# Reading a minibinder interface: RNA-binding protein 26

The starting design is a helical, 92-residue minibinder set against a largely helical surface of RNA-binding protein 26, isoform 6. The target sequence may represent a single domain.

Target: MVSKMIIENFEALKSWLSKTLEPICDADPSALAKYVLALVKKDKSEKELKALCIDQLDVFLQKETQIFVEKLFDAVNTKSYLPPPEQPSSGSLKVEFFPHQEKDIKKEEVTICVNTLQVI

Starting binder: MSKEEYVGKAAKLLEELDPEKSELAIRIFRKFPEPEAEVAFEAVEILVEGEDDEEALEELVENSDVDDEEFKYRLELLAAAVKKIKKEAASS

Computed backbone of the complex, before any changes:
């Protein structure tokens, strides 16, 4: 029985691919990222997809192919291609969920919100 | 015409554009399987010669019998490689 890869966010993976490919390939990073996405979307086992990627990407990456393919499958399996969960920056975030708006900035306290916008 | 004959013809066209920077484009061309070689070569001719190549390439693909999902990706990569050669040649 062979495990199948799971890709949660194709756009995040595409962005990760473009950034990772740019320094190691002569080909257009965006076009190559689209091709890699097409390869990994195939309904095949992880082992088969890895072999397919090595075979197909050798023309573009040459010596870097194996290292890149291992890095790619590690990133997919650990989900490290995904952006971090969104966390508000406490120092620069003016509103988190607007719960404070109901307490301190009622209709007559709207000035605080305006001042915050002006400072930005 | 065999695939190797198409490879020779494509390599000649690409090396005439820029002998130092044609290697990637030639390697990409070699990746097209034999049934696709004629269509891929026509694409090289369009890319080397043309200024309005996107529309001509679309017509070429539409008129072809190629039913390979990977064909369009390889073609896009080939086109990008040739356009890079032409941009660098034009910059001097």
């Amino acid at each position: 029985m062979v495990s199948k890869m799971i890709i949660e966010n194709f756009e995040a993976l595409k962005s990760w691919l473009s950034k990772t490919l740019e320094p190691i390939c002569d080909a257009d990073p965006s076009a190559l990222a689209k091709y890699v996405l097409a390869l990994v979307k195939k309904d095949k086992s992880e082992k088969e997809l890895k072999a397919l990627c090595i075979d197909q990407l050798d023309v573009f990456l040459q010596k870097e192919t194996q290292i890149f393919v291992e890095k790619l499958f590690d990133a997919v399996n650990t989900k490290s291609y995904l952006p971090p969960p969104e966390q508000p920056s406490s120092g620069s975030l003016k509103v988190e969920f607007f719960p404070h708006q109901e307490k301190d900035i009622k209709k007559e306290e709207v000035t605080i919100c305006v001042n915050t916008l002006q400072v930005i | 015409m065999s695939k190797e004959e198409y490879v020779g013809k494509a390599a000649k066209l690409l090396e005439e554009l820029d002998p130092e920077k044609s290697e990637l484009a030639i390697r990409i061309f070699r990746k097209f399987p034999e049934p696709e070689a004629e269509v891929a070569f026509e694409a090289v001719e369009i890319l080397v010669e043309g200024e309005d190549d996107e529309e001509a390439l679309e017509e070429l693909v539409e008129n072809s019998d190629v039913d390979d999902e990977e064909f369009k990706y390889r073609l896009e990569l080939l086109a990008a490689a040739v356009k890079k050669i032409k941009k660098e040649a034009a910059s001097s």

Binder helix 5 lays Y73 against target K34, Y35 and A38, and L77 against target A31, L32, Y35 and F60. Nearby, binder E70 and E76 form salt bridges with target K42 and K34, respectively. On binder helix 2, I28 meets target F60, while R27 and K31 rest on target V59 and hydrogen-bond to the target backbone.

All structures and binding effects here are predicted from modelled interfaces, not measured. Mutations always refer to the binder, and each variant is compared with its parent, the best design so far.

## Variant 1

What does E62R/A80L/K84R do, changing one residue in helix 4 and two in helix 5?

Result: Predicted binding is improved, and this becomes the parent. K84 only grazes target D26, whereas R84 forms a salt bridge with it, plausibly helped by arginine's longer reach. L80 lies against target D28 as alanine did, and position 62 stays out of contact. Binder E69 also pairs with target K41 and binder R74 hydrogen-bonds to target Y35, while helix 2 loses some contacts. No single mutation can take the credit.

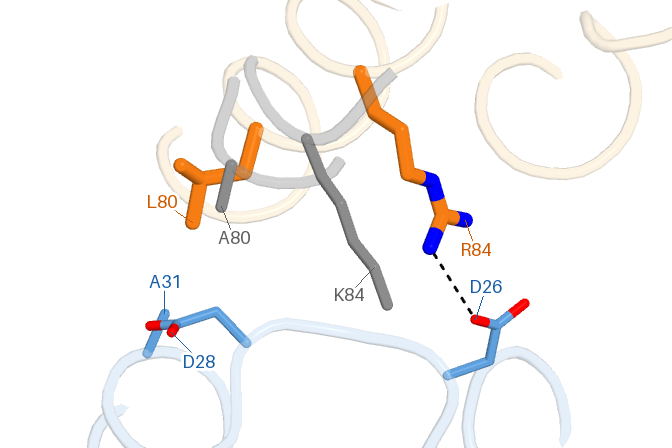
A80L and K84R near target D26, D28 and A31, with old side chains gray, new ones orange and target residues blue. These views use one predicted model apiece and draw its polar contacts as dashes; only those that persist from model to model count as bonds in the text.

## Variant 2

How does the complex respond to D68A/E76L/L77M, in helix 5 and the loop before it?

Result: The modelled interface deteriorates sharply. A68 loses a faint touch on target K42, and L76 trades the salt bridge with target K34 for packing on target A31. M77 keeps all four of leucine's partners, though its flexible, unbranched chain may fit them less well.

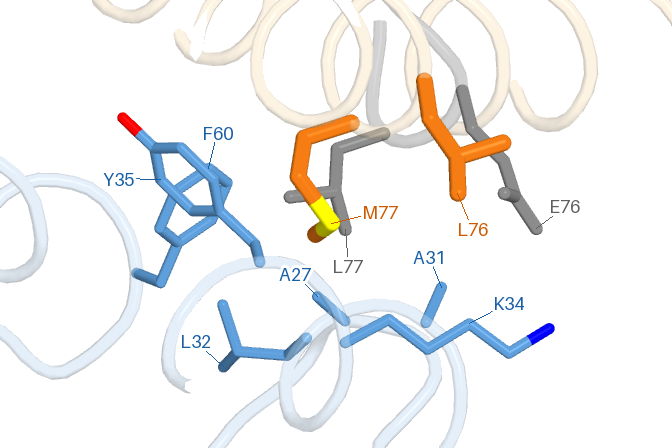
L77M and E76L beside target A31, L32, K34, Y35 and F60.

## Variant 3

What follows from P35E/E70A, in helices 3 and 5?

Result: The pair is predicted to boost binding and is carried forward. A70 keeps contact with target Y35 but gives up glutamate's contacts with target L39 and K42. In this design, binder D68 supplies a salt bridge to target K42, and binder E69 gains contact with target A38. Alanine may leave the neighboring loop room to settle, although P35E, away from the interface, could contribute through the fold.

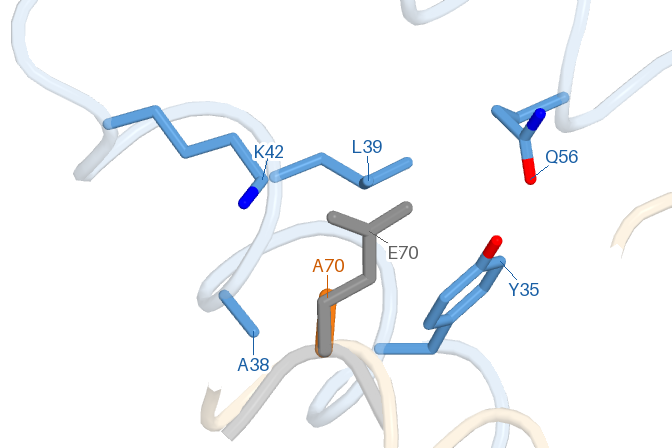
E70A facing target Y35, A38, L39 and K42.

## Variant 4

What is the effect of R27G/L77H, one mutation on each contacting helix?

Result: Predicted binding is reduced. G27 scarcely reaches target V59, on which arginine rested. H77 hydrogen-bonds to the backbone of target A31 and L32 but loses target Y35, and binder R84 loses its salt bridge. A polar ring probably suits this hydrophobic patch poorly, and glycine may also loosen helix 2.

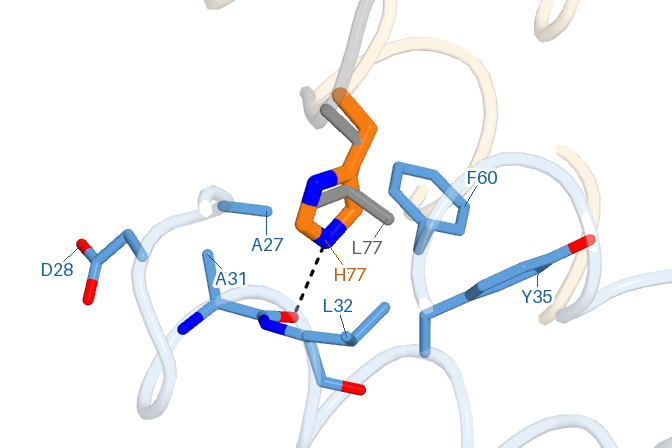
L77H among target A31, L32, Y35 and F60.

## Variant 5

How does D68Y/A70I/Y73M fare, where the loop enters helix 5?

Result: It scores far below the parent. Y68 cannot keep aspartate's salt bridge with target K42. I70 shifts from target Y35 to A38 and L39, while M73 loses tyrosine's contact with target A38. Binder E69 also parts from target K41, so the new hydrophobic contacts apparently fail to repay the losses.

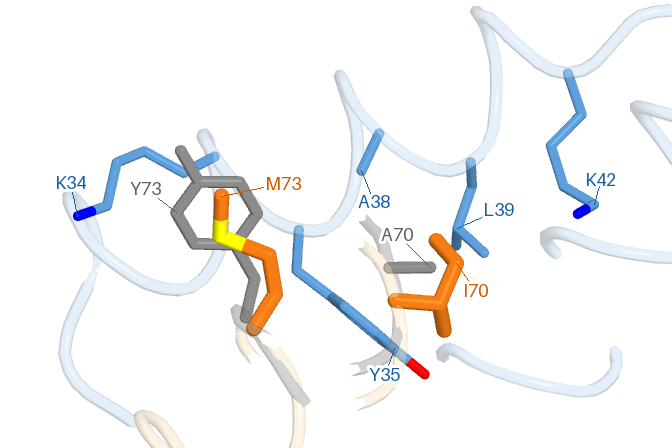
A70I and Y73M against target K34, Y35, A38, L39 and K42.

## Variant 6

What happens with K31R/Y73E/R74L, across helices 2 and 5?

Result: The mutations are predicted to destabilize the complex. R31 keeps the hydrogen bond to the backbone of target D55 but loses lysine's contacts with target Q56 and D58. E73, lacking a ring, no longer covers target A38. L74 packs against target Y35 and F60 but cannot make arginine's hydrogen bonds to target Y35 and Q56. Any of these losses may contribute.

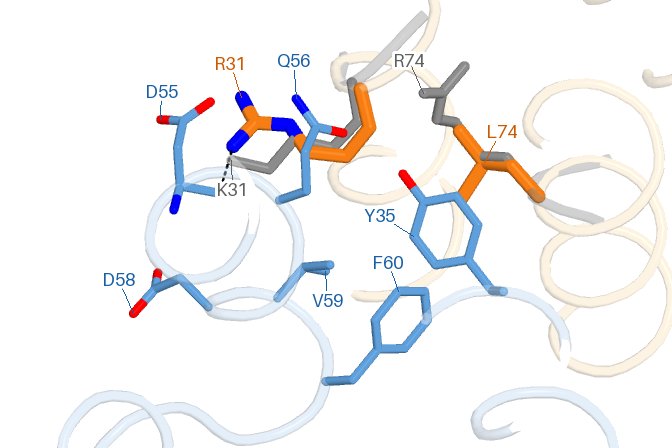
K31R and R74L near target Y35, D55, Q56, D58 and F60.

## Variant 7

What comes of R27I/K31M/E69Y, replacing charges in helix 2 and the loop?

Result: Predicted binding is greatly reduced, and no reliable pose emerges. In the parent, R27 rests on target V59, K31 pairs with target D58, and E69 with target K41. Neutral replacements cannot form those two salt bridges, which is a possible cause.

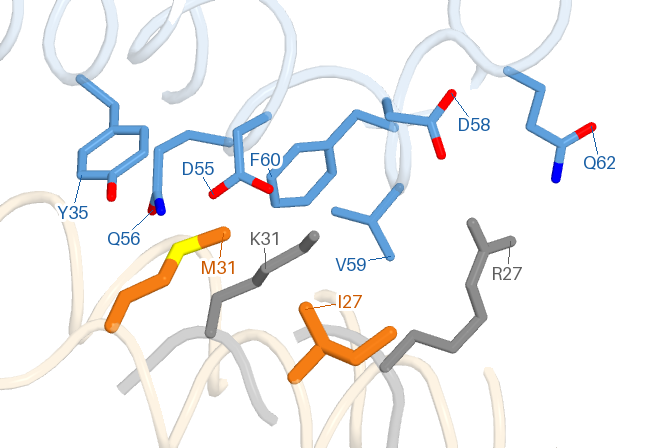
K31M and R27I with target D55, Q56, D58 and V59.

## Variant 8

Where does L24Y/A70E/R84L, in helices 2 and 5, leave the design?

Result: It scores below the parent. Y24 adds target F60 to leucine's contact with target V59, and E70 regains its salt bridge with target K42. However, L84 loses target D26, and binder E69 leaves target A38. These changes undo features of both earlier improvements, which may outweigh the gains.

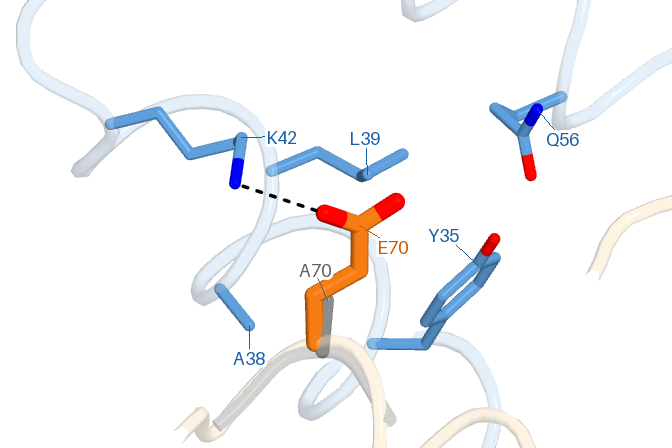
A70E beside target Y35, L39 and K42.

## Variant 9

What does R74M/E76A do, neutralizing two charges in helix 5?

Result: Predicted binding is essentially unchanged, and the parent stays. M74 exchanges hydrogen bonds with target Y35 and Q56 for packing against target Y35 and F60. A76 drops the salt bridge with target K34. Those polar contacts seem dispensable here, unless the added packing offsets their loss.

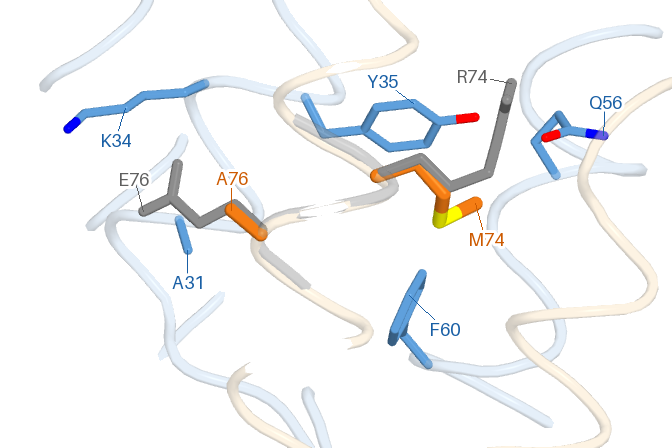
R74M and E76A near target K34, Y35, Q56 and F60.

## Variant 10

How does R27V/E76F/R84K affect the two contacting helices?

Result: It is predicted to diminish binding. V27 still meets target V59, and F76 swaps the salt bridge with target K34 for contact with target A31. K84 keeps arginine's charge yet only brushes target D26. Since variant 9 tolerates losing the bridge at 76, the loss at 84 is the likelier suspect, though it is not isolated.

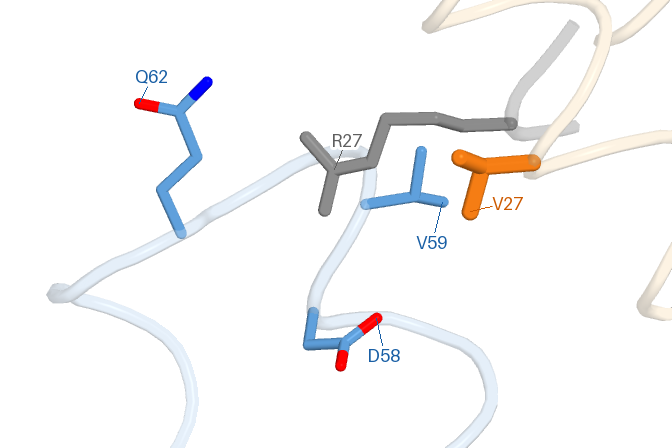
R27V beside target D58, V59 and Q62.

## Variant 11

What is the outcome of A70L/Y73R/L77F, along one face of helix 5?

Result: The modelled interface deteriorates markedly. L70 extends beyond target Y35 to A38, L39 and K42, and F77 retains leucine's partners. But R73 loses target A38 and brings a positive charge close to target K34, while binder E69 and E76 lose their salt bridges. Repulsion and crowding are both plausible.

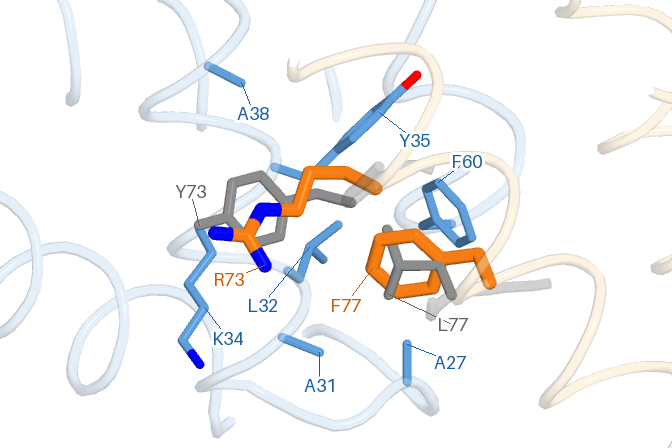
L77F and Y73R among target A31, L32, K34, Y35, A38 and F60.

## Variant 12

What happens in the loop and helix 5 with D68N/A70G/E76A?

Result: The variant scores far below the parent and has no dependable pose. Asparagine lacks the charge that pairs D68 with target K42, and glycine removes the methyl group resting on target Y35. E76A, which removes the partner of target K34, is tolerated in variant 9, so suspicion falls mainly on the other two.

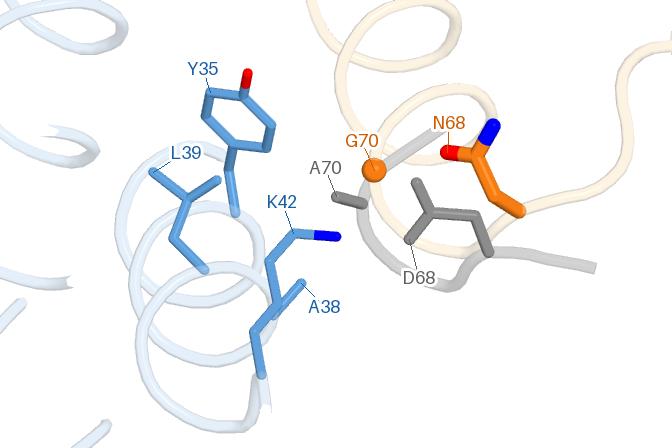
A70G and D68N with target Y35, A38, L39 and K42.

## Variant 13

How does K31R/E69A/A70D fare, rearranging charges in helix 2, the loop and helix 5?

Result: Predicted binding is reduced. R31 forms a salt bridge with target D55 in place of D58 and leaves target Q56. A69 loses target A38 and K41. D70 pairs with target K42, but binder D68 no longer does, so this bridge is relocated rather than added.

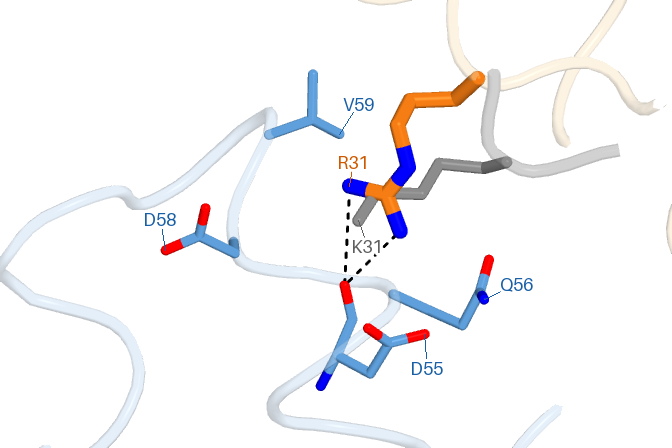
K31R near target D55, Q56, D58 and V59.

## Variant 14

What does helix 5 make of A70E/R74V/L77A?

Result: These mutations are predicted to destabilize the complex severely, leaving its pose uncertain. E70 puts a longer, charged chain by target Y35, and V74 cannot hydrogen-bond to target Y35 or Q56. Alanine at 77 is probably too short to fill leucine's place between target L32, Y35 and F60.

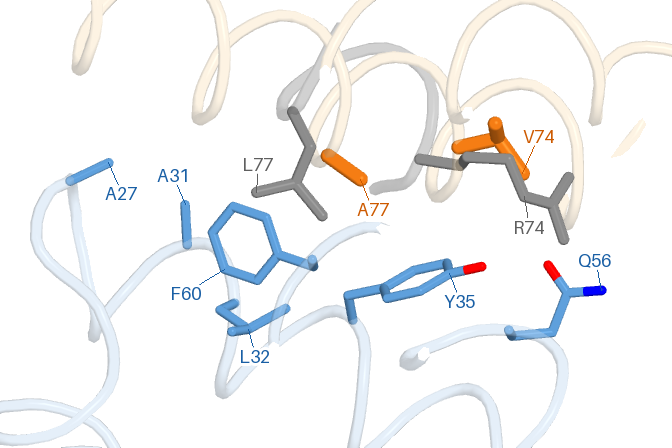
L77A and R74V with target A31, L32, Y35, Q56 and F60.

## Variant 15

What effect has D18H/A43G/K72P, in a loop, helix 3 and helix 5?

Result: The modelled interface improves, making this the new parent. None of the three positions holds a steady target contact before or after. Binder K31 gains a backbone hydrogen bond with target Q56, while binder E69 loses target A38 and K41. The contacts do not explain the gain, and glycine and proline ordinarily weaken helices.

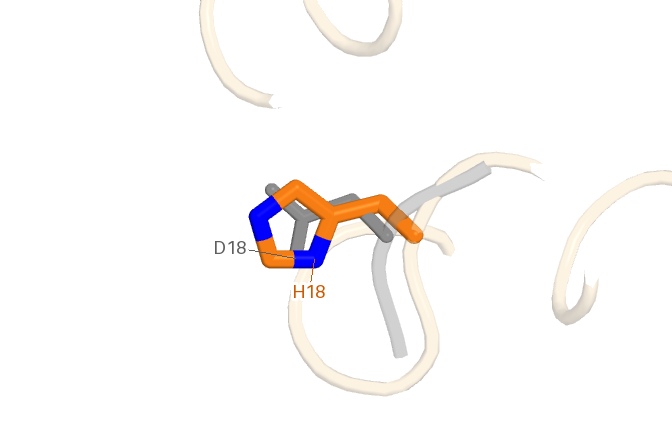
D18H, with no target residue close enough to be drawn.

## Variant 16

And what of K9R/E23I/S91A, in helices 1, 2 and 5?

Result: Predicted binding falls steeply, with no trustworthy pose. None of these positions steadily touches the target in the parent, so contacts offer no explanation. An effect on the binder's own fold is possible.

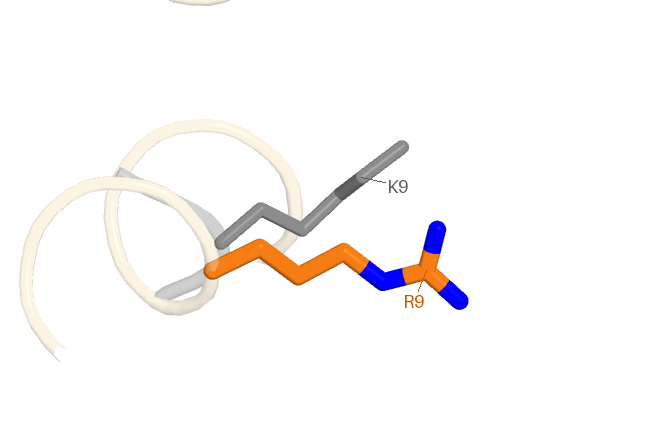
K9R, with the variant laid onto the earlier design's pose and no target residue close enough to be drawn.

## Variant 17

How does L24Y/L77G/R84K, in helices 2 and 5, compare?

Result: It is predicted to diminish binding greatly. Y24 packs on target V59, which leucine only skims, and binder E69 recovers its contacts. But G77 loses target A31, L32, Y35 and F60, K84 loses target D26, and binder E76 parts from target K34. Emptying the central hydrophobic contact is probably the largest cost.

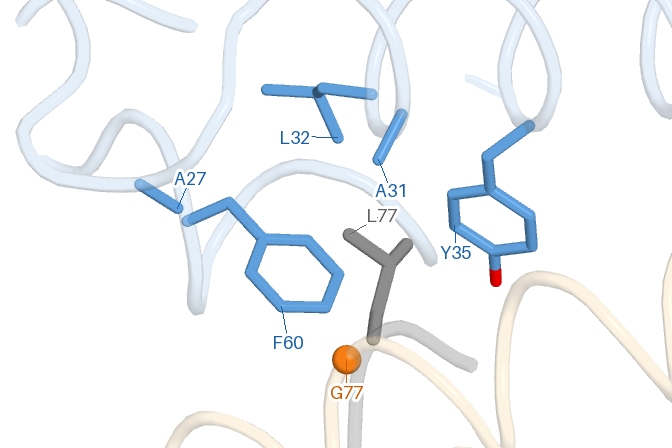
L77G facing target A31, L32, Y35 and F60.

## The final design

Variant 15 is the overall best, combining E62R/A80L/K84R, P35E/E70A and D18H/A43G/K72P. It scores far above the start, and its interface is predicted with confidence.

Final binder: MSKEEYVGKAAKLLEELHPEKSELAIRIFRKFPEEEAEVAFEGVEILVEGEDDEEALEELVRNSDVDDEAFPYRLELLALAVKRIKKEAASS

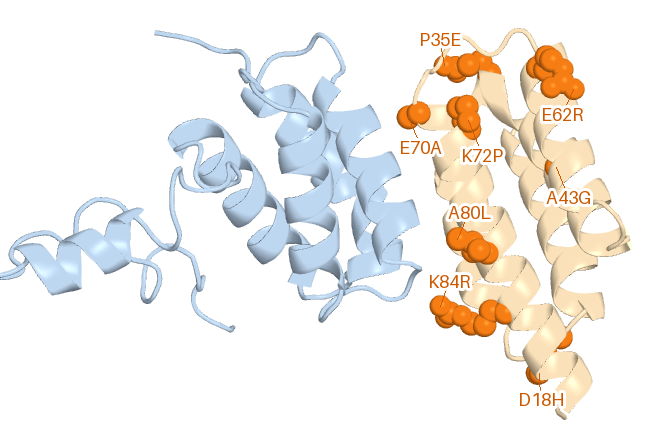
The whole final complex, with the target pale blue, the binder pale orange and side chains that differ from the start as orange spheres.

## What this target wants

Every variant carries several mutations, so these preferences are inferences. The predictions favor leucine at binder position 77, against target A31, L32, Y35 and F60; every variant with a smaller, polar, aromatic or unbranched replacement scores lower. Beside it, they favor tyrosine at 73, spanning target K34, Y35 and A38, and alanine at 70. On helix 2, binder R27 and I28 cover target V59, and I28 also meets target F60.

Around that core, the predictions favor matched charges: binder D68 for target K42, binder K31 for target D58, and binder R84 for target D26. Exchanging lysine and arginine at 31 or 84 does not preserve the same contacts. The polar contacts of binder E69, R74 and E76 appear more negotiable.

The models argue against a positive charge near target K34, glycine in place of contacting helical residues, and extra bulk or acid at binder position 70. They also caution against treating distant positions as free, since mutations away from the interface move predicted binding in both directions.